# Mutating a minibinder against 6-O-methylguanine DNA methyltransferase

The target is a bacterial 6-O-methylguanine DNA methyltransferase.

Target sequence: MKTFSDKVRDIVRKIPKGKTMTYKAVAAKAGNPKAARAVGAIMRTNYDPSIPCHRVIASDGSMRGYVRPRRRPAQQ

Starting binder sequence: MSELEKLVDSLLNEEYEKVKKKGVSLSSEQKEILKKFMYAEGEDMLEDPGLYESEEALIREFKNMVKIKVEAMAAQN

Predicted complex (target, then binder):
Amino acid sequence: MKTFSDKVRDIVRKIPKGKTMTYKAVAAKAGNPKAARAVGAIMRTNYDPSIPCHRVIASDGSMRGYVRPRRRPAQQ
Amino acid sequence: MSELEKLVDSLLNEEYEKVKKKGVSLSSEQKEILKKFMYAEGEDMLEDPGLYESEEALIREFKNMVKIKVEAMAAQN
């Protein structure tokens, strides 16, 4: 049984060179279209160099992009 | 040592000092994992120049990746 985390890593591993996917698109393909933040967290903690984290981007085309939440007072 | 490797080593050391000031030291094993990862990601990013609007934007995003990766590793401690 694959976890959401496993599905995300499998999807990102298959992004071809020169192509990208958004965090939202990866989340949707992994089975939870509302989980873009979880995709970001998975990418932030990935240290497997075979997974091309830089090919997952924010919808504005930036890689800042580990779906890093903007700092907000209520974030905690 | 390549220009990429020099950049990675410099950026990593800068981030290591920042987390050390917050009371977190990374092990030699953790630093080796980070180095190998960032070398590979940096080489791959340079082969994908169309992802960024400029070399400056690429370098800025790469620096941000290094920061994020060191912070995430430190948080495991």
């Amino acid at each position: 049984m694959k976890t959401f985390s496993d599905k995300v890593r499998d999807i990102v591993r298959k992004i071809p060179k020169g192509k990208t996917m958004t965090y939202k698109a990866v989340a949707a393909k992994a089975g939870n279209p509302k989980a873009a933040r979880a995709v970001g967290a998975i990418m932030r903690t990935n240290y497997d160099p075979s997974i091309p984290c830089h090919r997952v981007i924010a919808s504005d085309g930036s890689m800042r992009g580990y779906v890093r939440p903007r700092r907000r007072p209520a974030q905690q | 040592m390549s220009e990429l490797e020099k950049l990675v080593d410099s950026l990593l050391n800068e981030e290591y000092e920042k987390v050390k000031k917050k009371g977190v030291s990374l092990s030699s094993e953790q630093k080796e994992i980070l180095k190998k990862f960032m070398y590979a990601e940096g080489e791959d990013m340079l082969e994908d120049p169309g992802l960024y609007e400029s070399e400056e934007a690429l370098i800025r995003e790469f620096k941000n990746m290094v920061k994020i990766k060191v912070e995430a590793m430190a948080a495991q401690n």

All structures and binding outcomes here are computer predictions, not measurements.

## The helix face beside target Y47

The first candidate applies L34F+N64D+K69L to the binder, and predicted binding falls sharply. In the parent sequence, binder L34 rests against target Y47, while binder N64 only grazes the target. Binder K69 hydrogen-bonds to the backbone of target M43, R44 and N46, where a helix ends. The candidate cannot be placed reliably on the target. Losing the lysine's amino group is a plausible cause, though the three mutations cannot be separated.

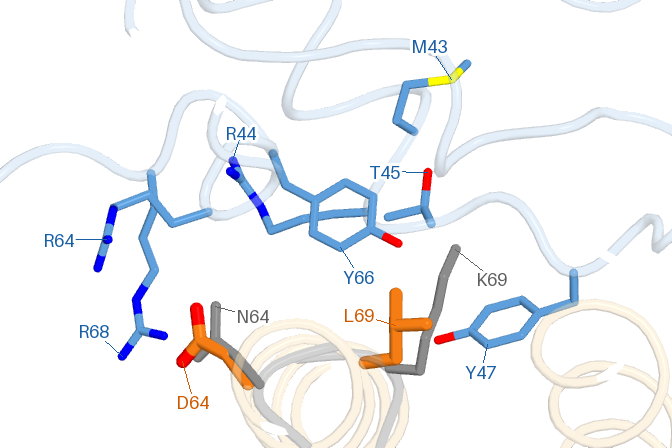
Binder K69L and N64D overlaid on the parent's pose near target M43, R44, Y47 and R68, with old side chains gray, new ones orange and target residues blue. Each close-up shows one of several predicted models, with close polar atoms joined by dashes; only those that persist from model to model count as bonds in the text.

M73L probably impairs binding severely, according to the prediction. Binder M73 lies against target Y47 and hydrogen-bonds to it through its own backbone, whereas leucine yields no trustworthy complex. Both are hydrophobic, so the difficulty may be shape: flexible methionine can adapt to an aromatic ring in ways that leucine's forked tip may not.

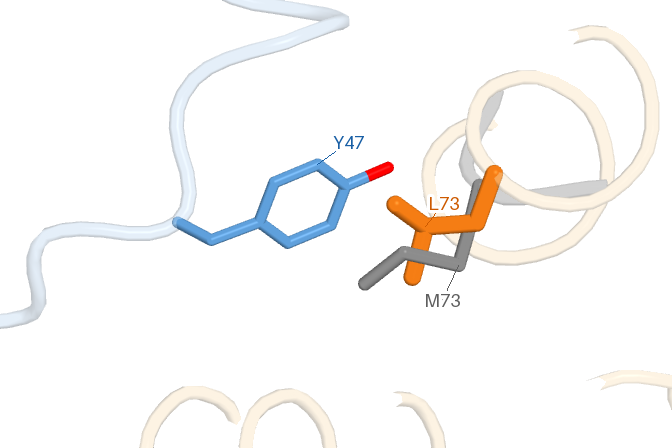
Binder M73L overlaid on the parent's pose beside target Y47.

With F37Y+M73I, predicted binding stays about level, and the parent sequence is kept. Binder Y37 covers target Y47, D48 and P49 as phenylalanine does, and binder I73 preserves methionine's contacts with target Y47. Binder Y52 also comes to touch target R64. The site seems to accept either aromatic ring and, at least in this pairing, isoleucine, so branching alone does not explain the result with leucine.

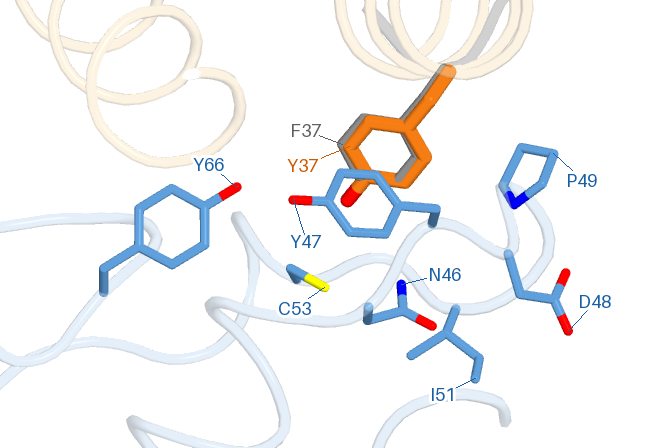
Binder F37Y with target Y47, D48, P49 and C53.

Checked in silico, K69I looks like a major downgrade. Isoleucine cannot replace the hydrogen bonds that lysine donates to the backbone of target M43, R44 and N46, and no dependable binding mode emerges. Carbonyl oxygens are exposed at the C-terminal end of a helix, making it a natural site for a positive charge. This single mutation suggests that binder K69 anchors the complex by capping that end.

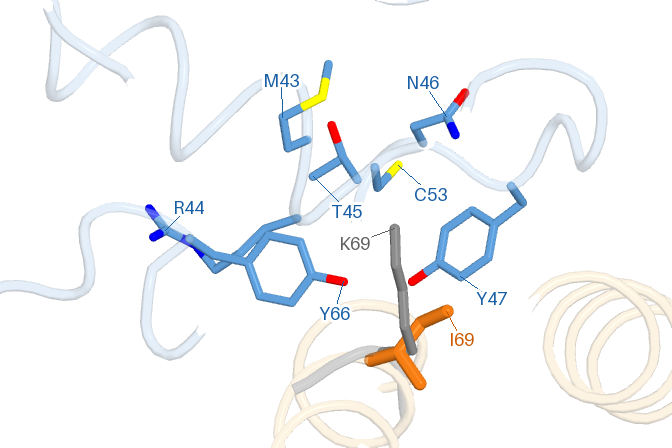
Binder K69I overlaid on the parent's pose near target M43, R44, N46 and Y47.

## Around target H54, R55 and Y66

If D44S is applied to the binder, binding is predicted to go up, and this candidate becomes the parent sequence. Binder D44 touches and hydrogen-bonds to target H54 and forms a salt bridge with target R55. Serine simply hydrogen-bonds to that arginine, but nearby binder E41 now reaches target P52 and bonds to the backbone of target H54. A smaller, neutral residue may let the glutamate settle in, repaying the lost salt bridge.

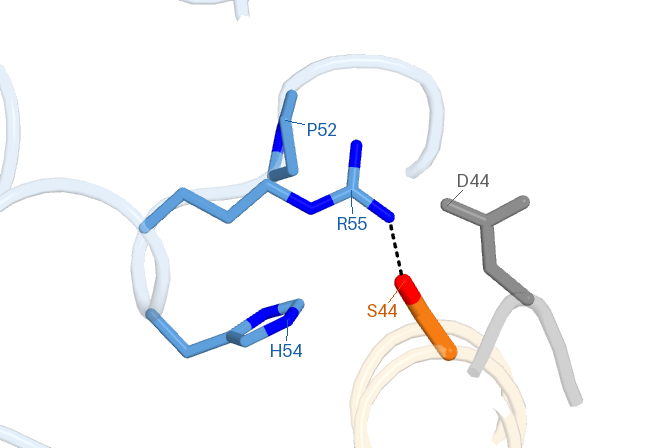
Binder D44S with target P52, H54 and R55.

E53K+I68V is expected to improve binding, and both mutations join the parent sequence. Binder position 53 lies in a loop and makes no lasting target contact with either residue. On helix 3, binder I68 touches only target R44 in the D44S background, while V68 meets both R44 and Y66 of the target. The shorter side chain may fit more snugly, although the charge reversal in the loop could also contribute.

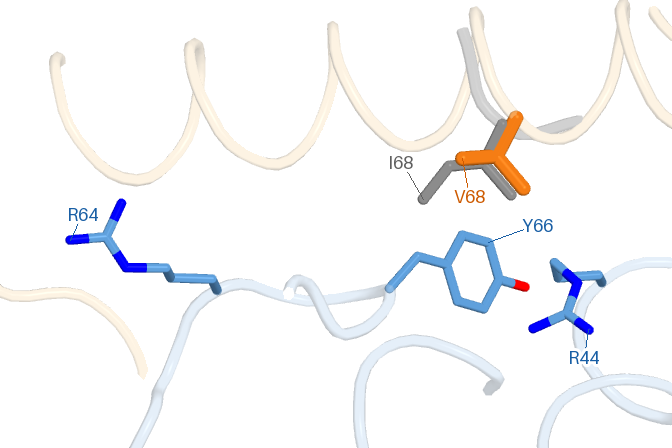
Binder I68V with target R44, R64 and Y66.

With M65F, modelled binding goes down. Binder M65, on helix 3, nestles against target H54 and Y66. Phenylalanine keeps both partners and adds target G65, so the contacts alone do not explain the decline. Touching more of the target does not guarantee a better fit.

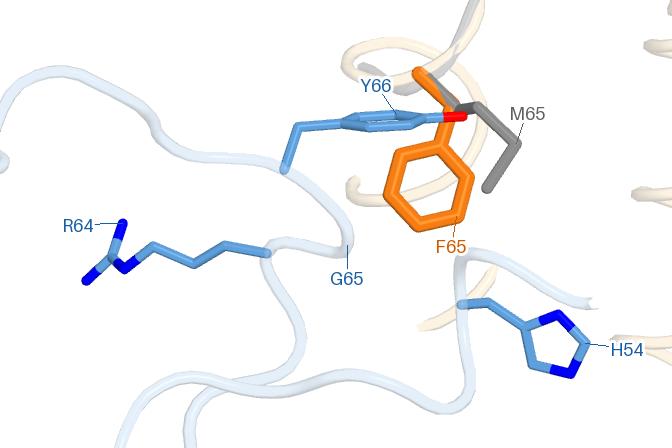
Binder M65F with target H54, G65 and Y66.

In silico, E61H+M73L looks like a large step down. Binder E61 leans on target R64 and hydrogen-bonds to the backbone of target G65, whereas histidine touches target M63 instead. Binder E41 also loses its hold on target P52 and the target C53 backbone. Binder L73 keeps the contacts with target Y47 here, but M73L is already damaging alone in the starting sequence, so histidine cannot be assigned the blame.

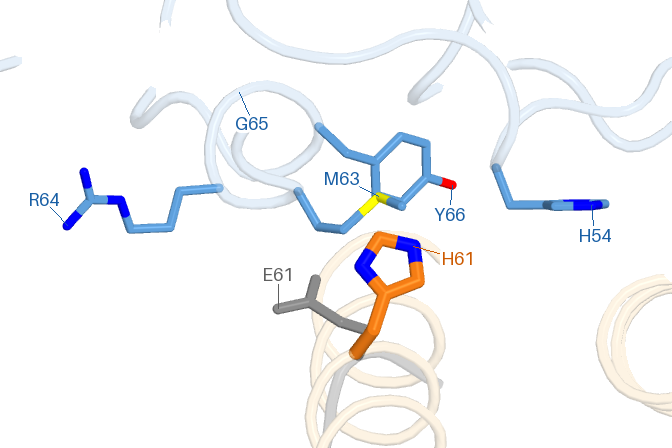
Binder E61H with target M63, R64 and G65.

If N64D is applied by itself, predicted binding drops. In the current parent sequence, binder N64 hydrogen-bonds to target R68. Aspartate might seem a natural partner for arginine, yet it forms no persistent target contact, and binder P49 parts from target K17. An opposite charge nearby is no promise of a salt bridge.

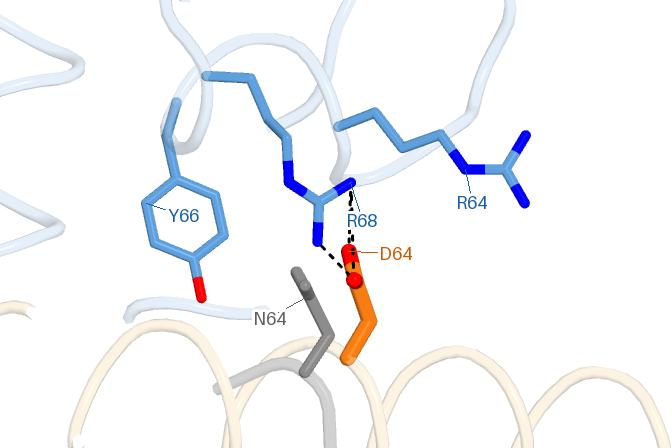
Binder N64D with target R64, Y66 and R68.

## Along the target stretch from Y47 to R55

S44D, which restores the starting residue, is predicted to impair binding. Aspartate recovers its contacts with target H54 and its salt bridge to target R55, and binder V68 picks up target V67. However, binder E41 loses target P52 and its bonds to the backbone of target C53 and H54. This mirrors D44S and supports the idea that acids at binder positions 41 and 44, about a helical turn apart, interfere with each other.

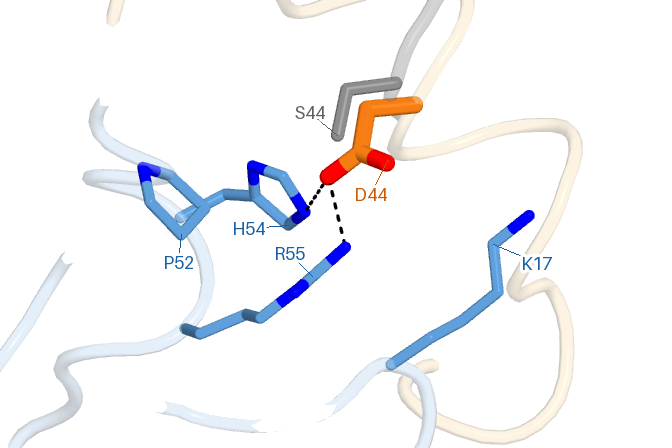
Binder S44D with target K17, P52, H54 and R55.

For K36Q+S44R, computed binding goes down steeply, and the complex has no convincing arrangement. Binder K36 has no regular partner on the target, while binder S44 hydrogen-bonds to target R55. That makes S44R the likelier cause, since it would set a bulky positive group beside another arginine, but neither mutation is tested alone.

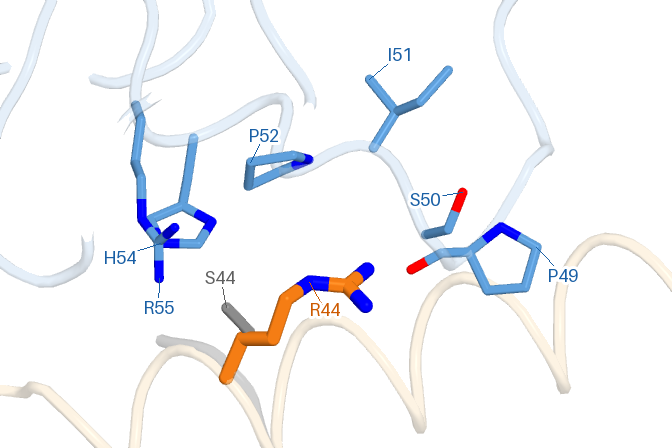
Binder S44R overlaid on the parent's pose near target P52, H54 and R55.

Checked computationally, E41F looks like a downgrade. Binder E41 fits against target P52 and H54, hydrogen-bonding to that histidine's side chain and to the backbone of target C53 and H54. Phenylalanine touches target C53 and H54 but cannot make those bonds, and binder S44 loses its bond to target R55. New contacts, including binder D48 against target H54, apparently do not compensate. The site seems to prefer a polar group.

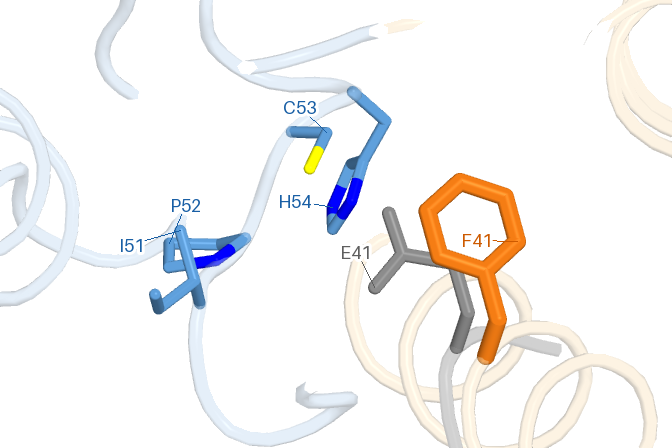
Binder E41F with target I51, P52, C53 and H54.

If the binder receives E41W+E61Q+K69A, binding is expected to fall a long way, and its position on the target becomes uncertain. Tryptophan puts a large ring into the polar network around target H54, glutamine removes the charge beside target R64, and alanine is too short to reach the backbone of target M43 and N46. Earlier single mutations make binder positions 41 and 69 both suspects.

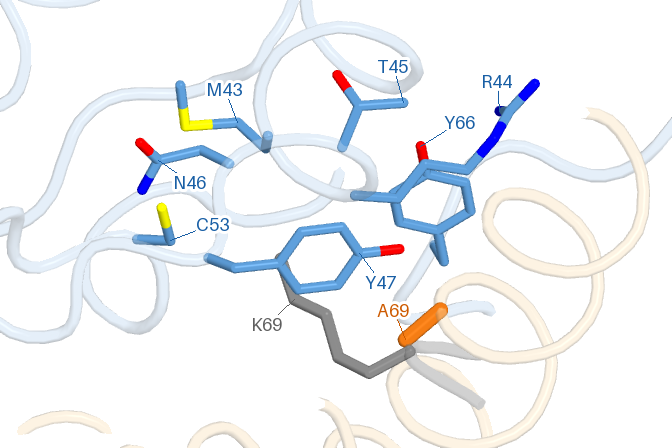
Binder K69A with target M43, R44, N46, Y47 and Y66.

F37H+M65H probably weakens binding greatly, by the model's estimate. Binder F37 spreads across target Y47, D48, P49 and C53, of which histidine retains only Y47. Binder H65 still meets target H54 and Y66, but binder E41 loses target P52 and its bonds to the target backbone. The smaller, more polar ring at position 37 may cover this loop poorly, and partly burying histidine at position 65 could carry its own cost.

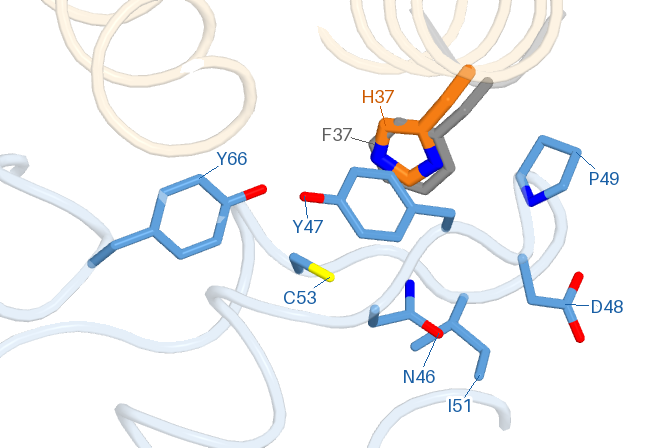
Binder F37H with target Y47, D48, P49 and C53.

With F37K+M65R, predicted binding plunges, and no credible bound structure results. The mutations replace the phenyl ring over target Y47 and P49 and the methionine against target H54 and Y66 with charged side chains. Stripping water from a charge is costly, which may make either one a poor match for these packing sites.

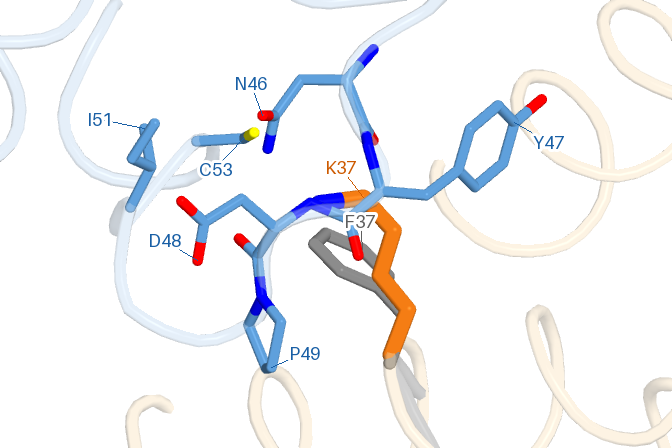
Binder F37K overlaid on the parent's pose near target Y47, D48, P49 and C53.

## Across binder helices 2 and 3

Evaluated in silico, E41Q+P49S+M65F looks like an upgrade, and all three mutations enter the parent sequence. Of glutamate's contacts, binder Q41 keeps only the hydrogen bond to the target H54 side chain. Binder S49 gives up proline's contact with target K17, and binder F65 rests on target H54 without methionine's contact to target Y66. Elsewhere, binder D48 closes onto target H54 and binder K69 onto target R44, while binder S44 releases target R55.

These contacts do not clearly explain the gain. Since M65F alone is unfavorable, either its effect depends on its neighbors or the other mutations outweigh it.

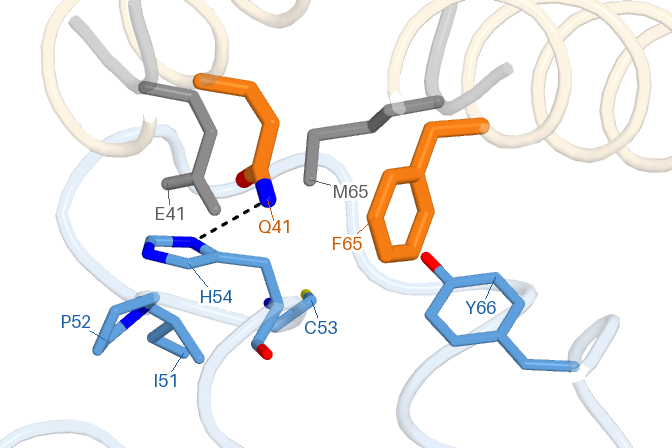
Binder E41Q and M65F with target P52, C53, H54 and Y66.

If A40T+F65V+K69E is applied, modelled binding declines drastically. Binder T40 touches target P49 as alanine does, and binder V65 meets target Y66 instead of H54. Binder E69 contacts target Y47 and Y66 but loses the bonds to the backbone of target M43, R44 and N46. New bonds from binder Q41 to the backbone of target P49 and I51 do not rescue the candidate. A carboxylate cannot donate hydrogen bonds to carbonyls, so K69E is a likely contributor.

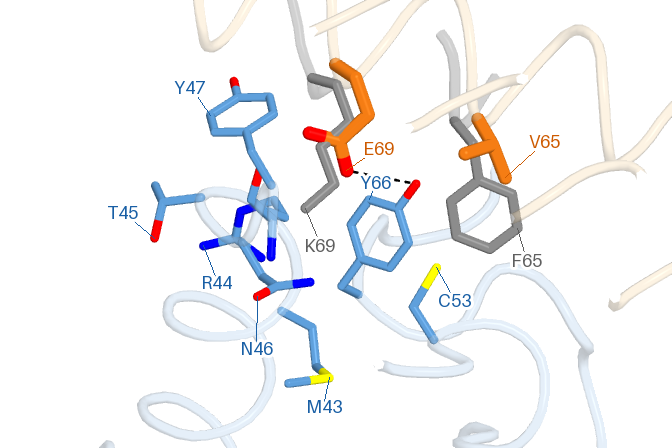
Binder K69E and F65V with target M43, R44, N46, Y47 and Y66.

K36M+G50V+R60E is predicted to impair binding. All three positions are peripheral: methionine loses binder K36's faint contact with target P49, binder V50 newly brushes target G18, and binder position 60 has no stable partner before or after. The binder shifts on the target. Its more negative charge or the bulk replacing glycine might be responsible, but the contacts do not settle it.

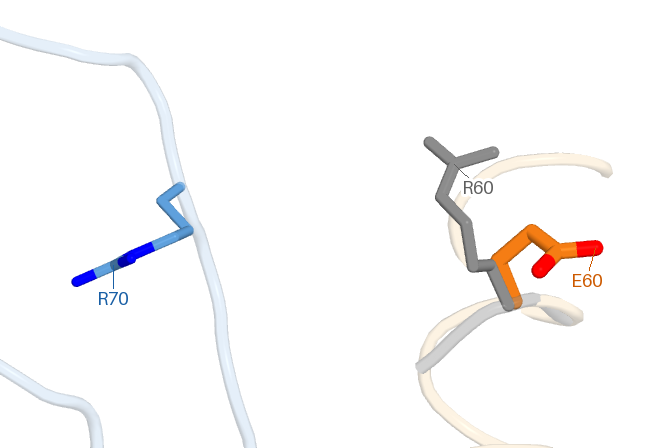
Binder R60E with target R70.

## The interface as a whole

The best design carries E41Q+D44S+P49S+E53K+M65F+I68V. It is predicted to bind far better than the starting sequence, and its interface is modelled with confidence.

Final binder sequence: MSELEKLVDSLLNEEYEKVKKKGVSLSSEQKEILKKFMYAQGESMLEDSGLYKSEEALIREFKNFVKVKVEAMAAQN

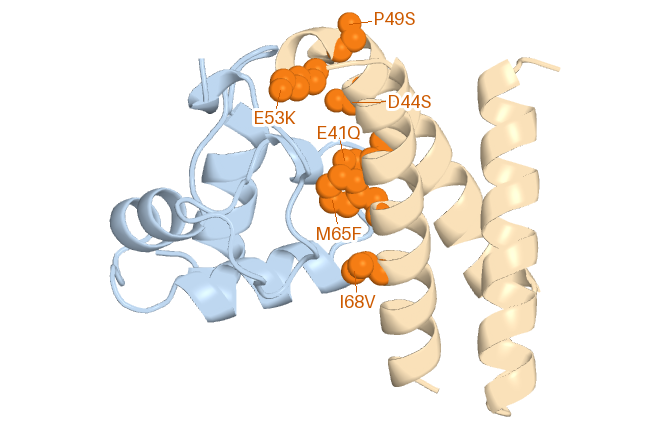
The whole final complex, with the target pale blue, the binder pale orange and the side chains that differ from the start as orange spheres.

The predictions favor a binder that caps the target helix near M43 and R44 with a lysine at position 69; every candidate replacing it fares much worse. They also favor a hydrophobic cradle for target Y47, built from binder I33, L34, F37 and M73. Position 37 suits a large aromatic ring, and tyrosine there is tolerated together with isoleucine at position 73.

Around target H54, the preferred design offers a hydrogen bond from binder Q41 and nonpolar surfaces from binder M45 and F65, with F65 favored only alongside E41Q+P49S. Binder D48 engages the same histidine and pairs with target R55, while binder position 44 does best small and neutral. Binder V68 provides compact packing against target R44 and Y66.

Among single mutations, the predictions disfavor isoleucine at binder position 69, leucine at 73, phenylalanine at 41 and aspartate at 44 or 64. With less certainty, because the evidence comes from combinations, they argue against arginine at 44 and against histidine or positively charged side chains at 37 and 65.